# Fitting a nanobody to a Bordetella Zn-ribbon protein

A tryptophan on a helix, next to a phenylalanine, marks a site rich in aromatic rings and prolines. It belongs to our target, a predicted nucleic-acid-binding protein with a Zn-ribbon from Bordetella ansorpii, possibly shown here as a single domain. All structures and effects below are computed, and none comes from a binding measurement.

The target sequence: MSYDKPMPLIDVWNRPFWEACREGRLIAQKCLQSGEVWFPPAPISPVSRTEQWEWVHLSGMGRVASWVVFHKGYFKGFSAELPYVVAQIDLQEGPSLLSNLIDVEASEITTGMPVEVVFQNAAEGMLIPCFKKRKDAA

The starting nanobody: QVQLQESGGGLVQAGGSLRLSCAVSGIFSIFDWSYWYRQAPGKQRELVAIITSDDGTFYADSAKGRFTISRDNTKNTVYLQMDNLKPEDTAVYYCNAEVLFLQYWGQGTQVTVSS

Backbone model:
Amino acid sequence: MSYDKPMPLIDVWNRPFWEACREGRLIAQKCLQSGEVWFPPAPISPVSRTEQWEWVHLSGMGRVASWVVFHKGYFKGFSAELPYVVAQIDLQEGPSLLSNLIDVEASEITTGMPVEVVFQNAAEGMLIPCFKKRKDAA
Amino acid sequence: QVQLQESGGGLVQAGGSLRLSCAVSGIFSIFDWSYWYRQAPGKQRELVAIITSDDGTFYADSAKGRFTISRDNTKNTVYLQMDNLKPEDTAVYYCNAEVLFLQYWGQGTQVTVSS
Repeated sequence: MSYDKPMPLIDVWNRPFWEACREGRLIAQKCLQSGEVWFPPAPISPVSRTEQWEWVHLSGMGRVASWVVFHKGYFKGFSAELPYVVAQIDLQEGPSLLSNLIDVEASEITTGMPVEVVFQNAAEGMLIPCFKKRKDAA
Repeated sequence: QVQLQESGGGLVQAGGSLRLSCAVSGIFSIFDWSYWYRQAPGKQRELVAIITSDDGTFYADSAKGRFTISRDNTKNTVYLQMDNLKPEDTAVYYCNAEVLFLQYWGQGTQVTVSS
């Protein structure tokens, strides 16, 4: 019944990211100097080390690079979801991120498996990006 | 469960140094980024430093040149070396790690810098 996981931290540099999540959109920062897109949100570009960056829309599409299946509750609030999968997702636009891979049997997961973002409810009206298997056109 | 435990705070005279430690239990290698934040009385919590999984570092302007974030993966510990401390650095310092977009916090350690 109650939400038992930690909440995301919102600060000035990542507020637009969380607002976009509430609208079902995945966004990231792009360095104006190099054109590189990075993740997670940060106050300055990790490439140029300046504030010369902009928000860009991401497709939410990616592929599984690696994953771990957890059979024990190492993270607060995940005990009811065991076993759960934490995956490194290589996004189509270049950056990688760690997320929960849902609605998949562990035996189905392969390197390069196509996935897409889905947003799940947290508390206080926040939505958290997770990923699910994407059914590509054959 | 993942737990973060800060230590190394205390009372120090202006110009002095402290080294804060954040011991992380559980599956440390899954963390992408680790953070130090601080909160002074009556102020909003503010970012101090970030260290990435590939040892990239970022510092708030108030910390640049005086503070150094580092990590020892063999001890699952993140450090904040604070040099040339000023009374304005007085705050509770928190370590933080991000897992699945969720922030996991330690309980904080008090740093008090006397003039």

Numbering runs sequentially along each chain, without an antibody scheme. At the start, the nanobody's CDR3 loop reaches that tryptophan, the target's W18, while CDR1, CDR2 and the framework cover the surface nearby. Each design is compared with the parent sequence, the best one so far.

## The CDR1 and CDR2 faces

The first design changes D to N at position 32 in CDR1 and is predicted to improve binding. The binder's D32 lies against the target's L98, whereas N32 has no lasting contact. Removing a charge from beside a leucine may be what helps. N32 enters the parent sequence.

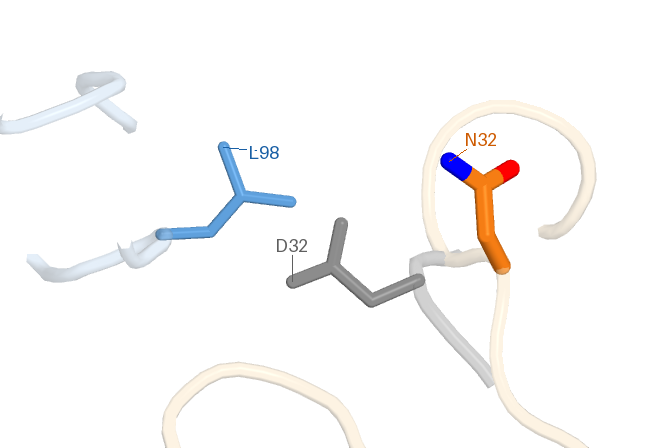
D to N at position 32 near the target's L98, with the old side chain in gray, the new one in orange and target residues in blue. The close-ups each come from a single predicted structure, whose polar contacts are dashed; a bond that most other predictions lack is treated as absent in the text.

Changing S to I at position 29, also in CDR1, underperforms in silico. The serine has no regular partner on the target, and the isoleucine design cannot be placed reliably, so contacts do not explain the loss. Serine stays.

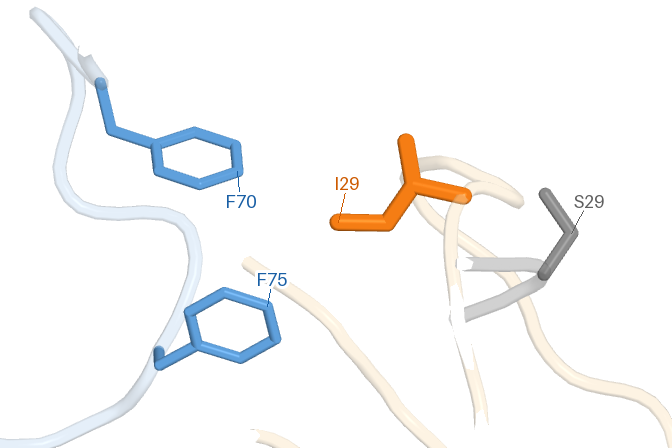
S to I at position 29, overlaid on the earlier pose, with the target's F70 and F75.

In CDR2, F to A at position 58 is predicted to destabilize the complex severely. The phenylalanine rests on the target's P43 and I44, while the alanine design has no dependable pose. A methyl group probably covers too little of this nonpolar loop, and the ring is kept.

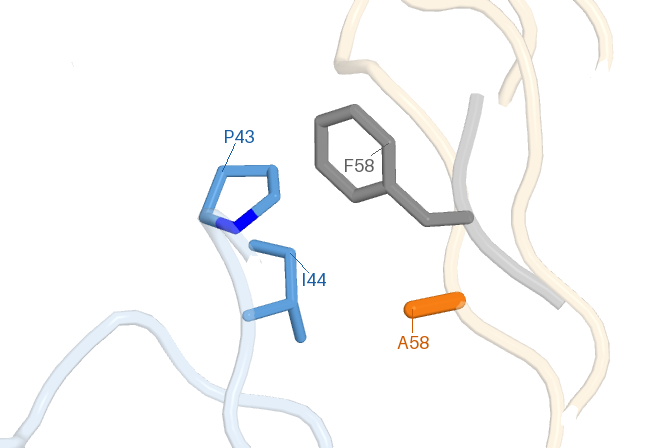
F to A at position 58, with the target's P43 and I44.

Back in CDR1, W to Y at position 33 is predicted to boost binding. Both rings lie against the target's P40, and the binder's F58 trades its contact with the target's P43 for P46. Tyrosine may fit this space better while still offering a polar group, and it joins the parent sequence.

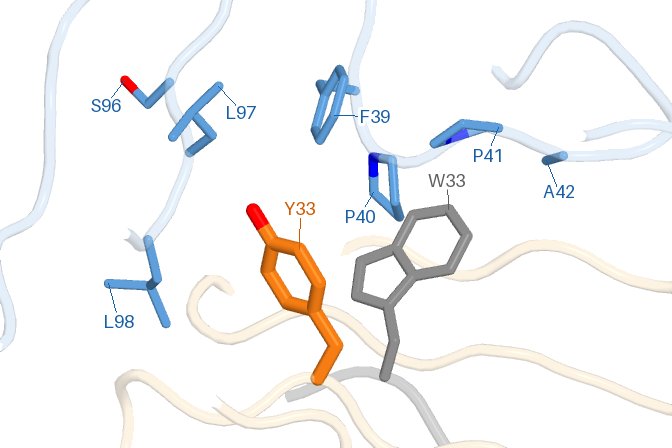
W to Y at position 33, with the target's F39 to A42 and S96 to L98.

Replacing F with L at position 31 performs about the same in silico. The CDR1 phenylalanine touches the target's strand residues S66, V68 and L98, and leucine holds none of them steadily. The contacts leave it unclear why this costs so little. The parent sequence keeps F31.

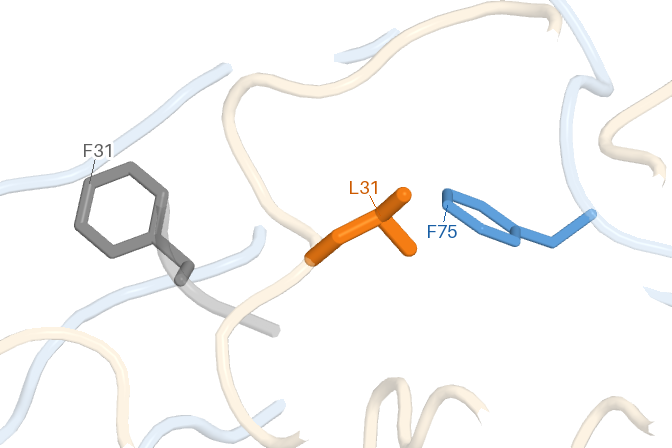
F to L at position 31, with the old binder overlaid on the new pose and the target's F75 drawn.

## Around the target's N-terminal loop and proline-rich loop

In CDR3, Q to L at position 103 is predicted to impair binding sharply. Glutamine sits against the target's P8 and L9, but with leucine no trustworthy arrangement emerges. Nonpolar neighbors evidently do not guarantee that a nonpolar side chain will fit, and the edit is dropped.

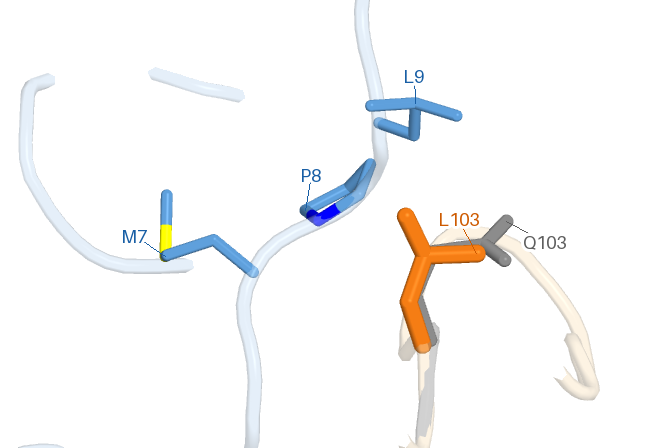
Q to L at position 103, overlaid on the earlier pose, with the target's M7, P8 and L9.

The next design changes Y to F at position 33 and is predicted to diminish binding. The ring still meets the target's P40. Elsewhere, the binder's Y104 loses its hold on the target's K76, including a backbone hydrogen bond, although the binder's T57 gains a bond to the target's R49. Only a hydroxyl has been removed, so that group appears to matter. Y33 remains.

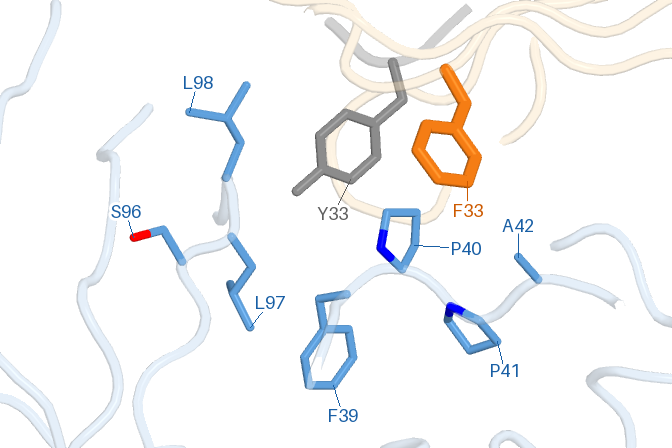
Y to F at position 33, with the target's F39 to A42 and S96 to L98.

One design combines D to N at position 54 and G to R at position 56, both in CDR2, with L to I at position 102 in CDR3. It is predicted to stabilize the complex. Neither original CDR2 residue keeps a target contact. Now N54 grazes the target's Q88, and R56 forms a salt bridge with the target's E36 while leaning on P46. I102 meets the target's K5, P6 and F78, just as leucine does, and the binder's framework K64 gains a hydrogen bond to the backbone of the target's R49.

The salt bridge is an appealing explanation, but no design separates these edits. All three are carried forward.

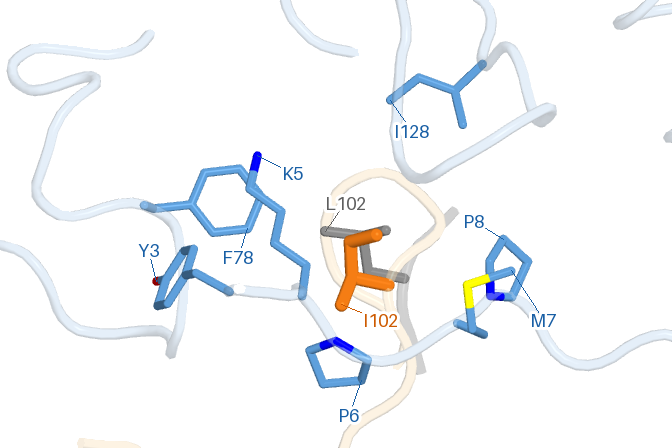
L to I at position 102, with target residues including K5, P6 and F78.

With Q to V at position 103, predicted binding is essentially unchanged. Valine keeps the target's L9 but lets go of P8, and the binder's Y33 and Y104 lose hydrogen bonds to the target's backbone. Since valine is tolerated where leucine is not, shape may matter more than greasiness here. The edit is not adopted.

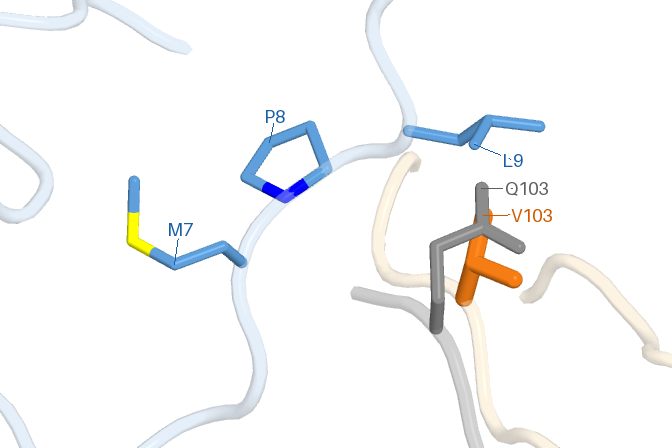
Q to V at position 103, with the target's M7, P8 and L9.

## The hydrophobic patches and the CDR1 rim

Swapping F for K at position 101 in CDR3 underperforms in silico by a wide margin. The phenylalanine nestles among the target's F17, W18, F39, I128 and P129, and the lysine design finds no convincing pose. Burying a charge among these nonpolar groups is probably costly, as is losing the ring. F101 stays.

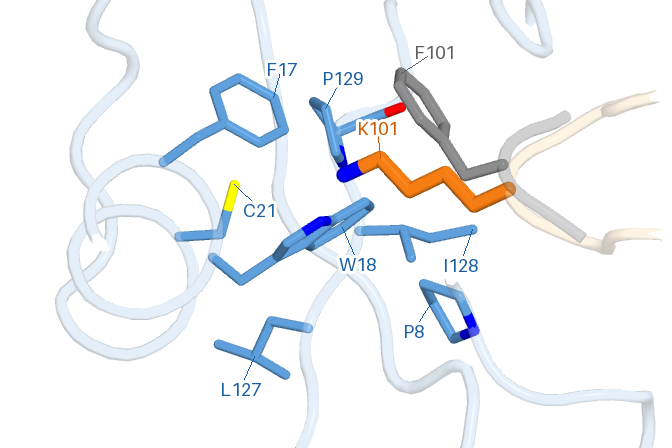
F to K at position 101, overlaid on the earlier pose, with target residues including F17, W18, I128 and P129.

The edit F to S at position 58 is predicted to impair binding. In the current parent sequence, the ring spans the target's W38, P40, A42 and P46. Serine merely brushes A42, P43 and I44, and is set aside. Like alanine, it seems too small for this surface.

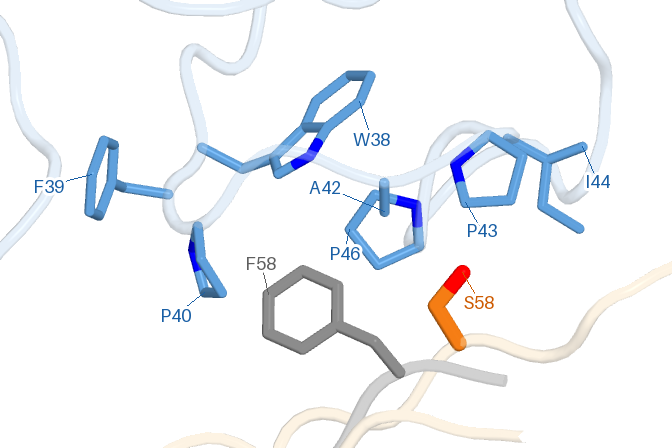
F to S at position 58, with target residues including W38, P40, A42 and P46.

Changing S to R at position 29 has no clear effect in silico. Arginine makes only glancing contact with the target's V68, and the binder's F101 loses touch with the target's I128. A long side chain is tolerated, so size alone is unlikely to explain the isoleucine result. Serine is retained.

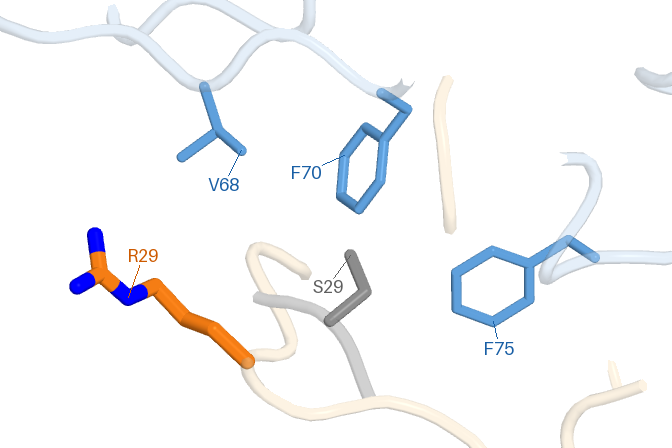
S to R at position 29, with the target's V68, F70 and F75.

The design with F to G at position 58 is predicted to diminish binding greatly. Glycine keeps none of the ring's contacts with the target's W38, P40, A42 and P46. The hydrogen bond to the backbone of the target's L98 passes from the binder's Y33 to N32, and the binder's K64 loses its bond to the target's R49. The ring, which stays, may therefore help seat the wider interface.

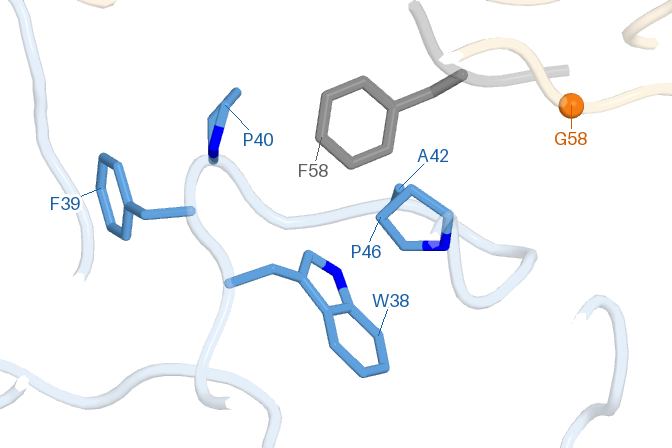
F to G at position 58, with target residues including W38, P40, A42 and P46.

In CDR1, F to A at position 28 leaves predicted binding about level. This phenylalanine only skims the target's F70 and Y74, and alanine has no persistent contact. A ring at the rim apparently has little to lose, but removing it brings no gain, so F28 remains.

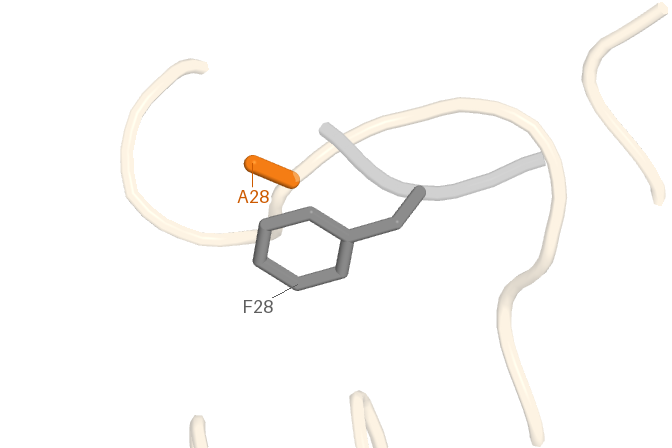
F to A at position 28, with the old binder overlaid on the new pose and no target residue near enough to draw.

## The target's L9, strand surface and proline pair

Changing Q to H at position 103 outperforms the parent sequence in silico. Histidine touches the target's L9 but not P8, much as valine does. The binder's F31 picks up the target's S66, while the binder's Y37 and F101 lose the target's L9 and I128, respectively. A flat, polar ring may suit this spot, though the contacts do not account for the gain. H103 is carried forward.

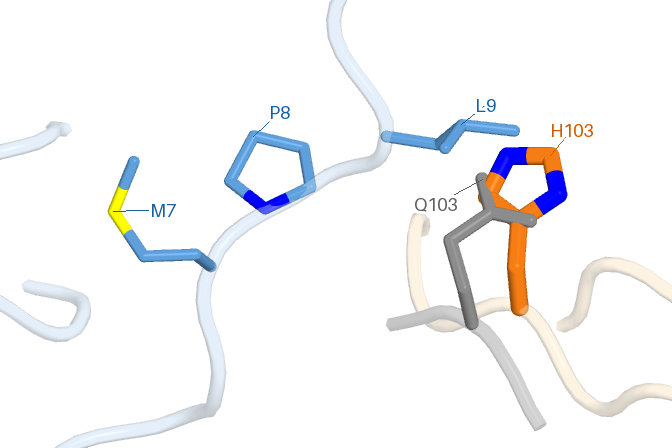
Q to H at position 103, with the target's M7, P8 and L9.

In CDR2, S to Y at position 53 is predicted to boost binding. Serine hydrogen-bonds to the target's Q88 and touches L98, whereas tyrosine gives up that bond and lies against both. The binder's framework Y37 also regains the target's L9 and hydrogen-bonds to its D11. Broader coverage of the strands plausibly outweighs the lost bond, and Y53 enters the parent sequence.

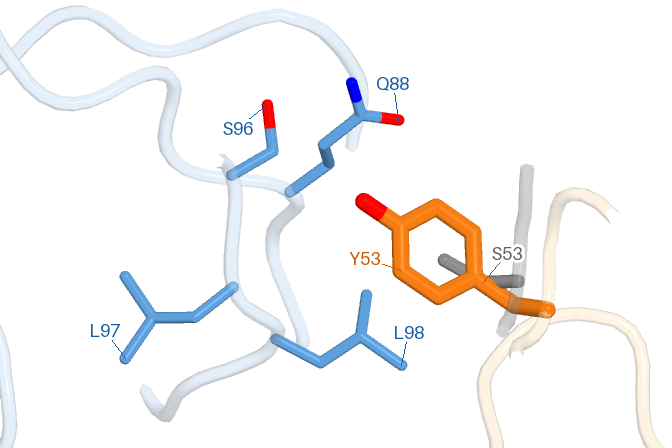
S to Y at position 53, with the target's Q88 and S96 to L98.

Also in CDR2, I to Q at position 50 is predicted to destabilize the complex substantially. Either residue only grazes the target's P40, P41 and A42. However, the binder's Y33, F58 and L100 lose the target's F39, P40 and Y84, respectively, despite some new contacts elsewhere. Isoleucine may support the neighboring rings in a way that polar glutamine cannot, and it is kept.

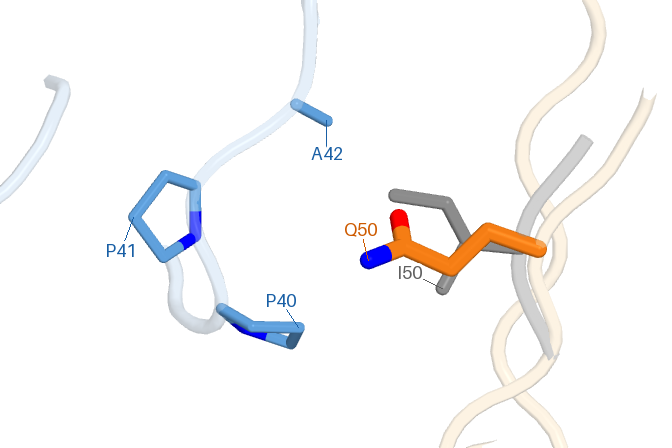
I to Q at position 50, with the target's P40, P41 and A42.

## What this target wants from a binder

The best design overall is the one that introduces Y53, and it also carries N32, Y33, N54, R56, I102 and H103. It far outperforms the starting nanobody in silico, and its interface is modelled with confidence.

Its sequence: QVQLQESGGGLVQAGGSLRLSCAVSGIFSIFNYSYWYRQAPGKQRELVAIITYNDRTFYADSAKGRFTISRDNTKNTVYLQMDNLKPEDTAVYYCNAEVLFIHYWGQGTQVTVSS

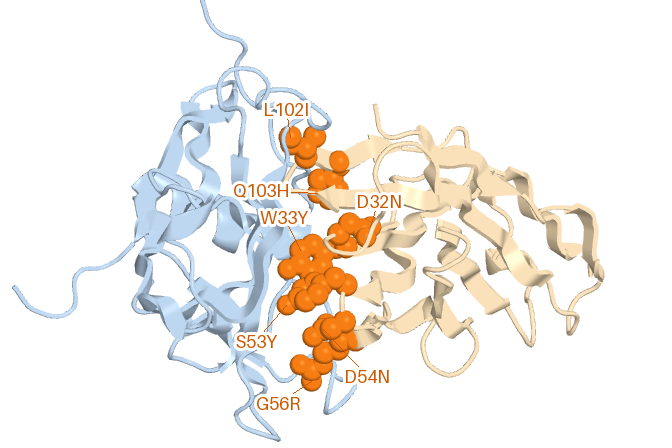
The final complex, with the target in pale blue, the binder in pale orange and side chains that differ from the start as orange spheres.

The predictions favor aromatic rings on the target's nonpolar patches. The binder's F101 sits by the target's W18 and P129, and the binder's F58 covers the loop from W38 to P46. Tyrosine is preferred at binder position 33, where it finally meets the target's P40 and hydrogen-bonds to the L98 backbone, and at position 53, over the target's Q88 and L98.

Around these rings, the predictions favor isoleucine over glutamine at binder position 50, asparagine over aspartate at 32 and histidine at 103, beside the target's L9. An arginine at binder position 56 complements the target's E36, though its benefit is seen only together with N54 and I102.

The edits to avoid, by these predictions, are small residues at binder position 58, lysine at 101, leucine at 103, glutamine at 50, phenylalanine at 33 and isoleucine at 29. Position 50 deserves particular care, because even a residue with little direct contact can matter greatly to the modelled complex.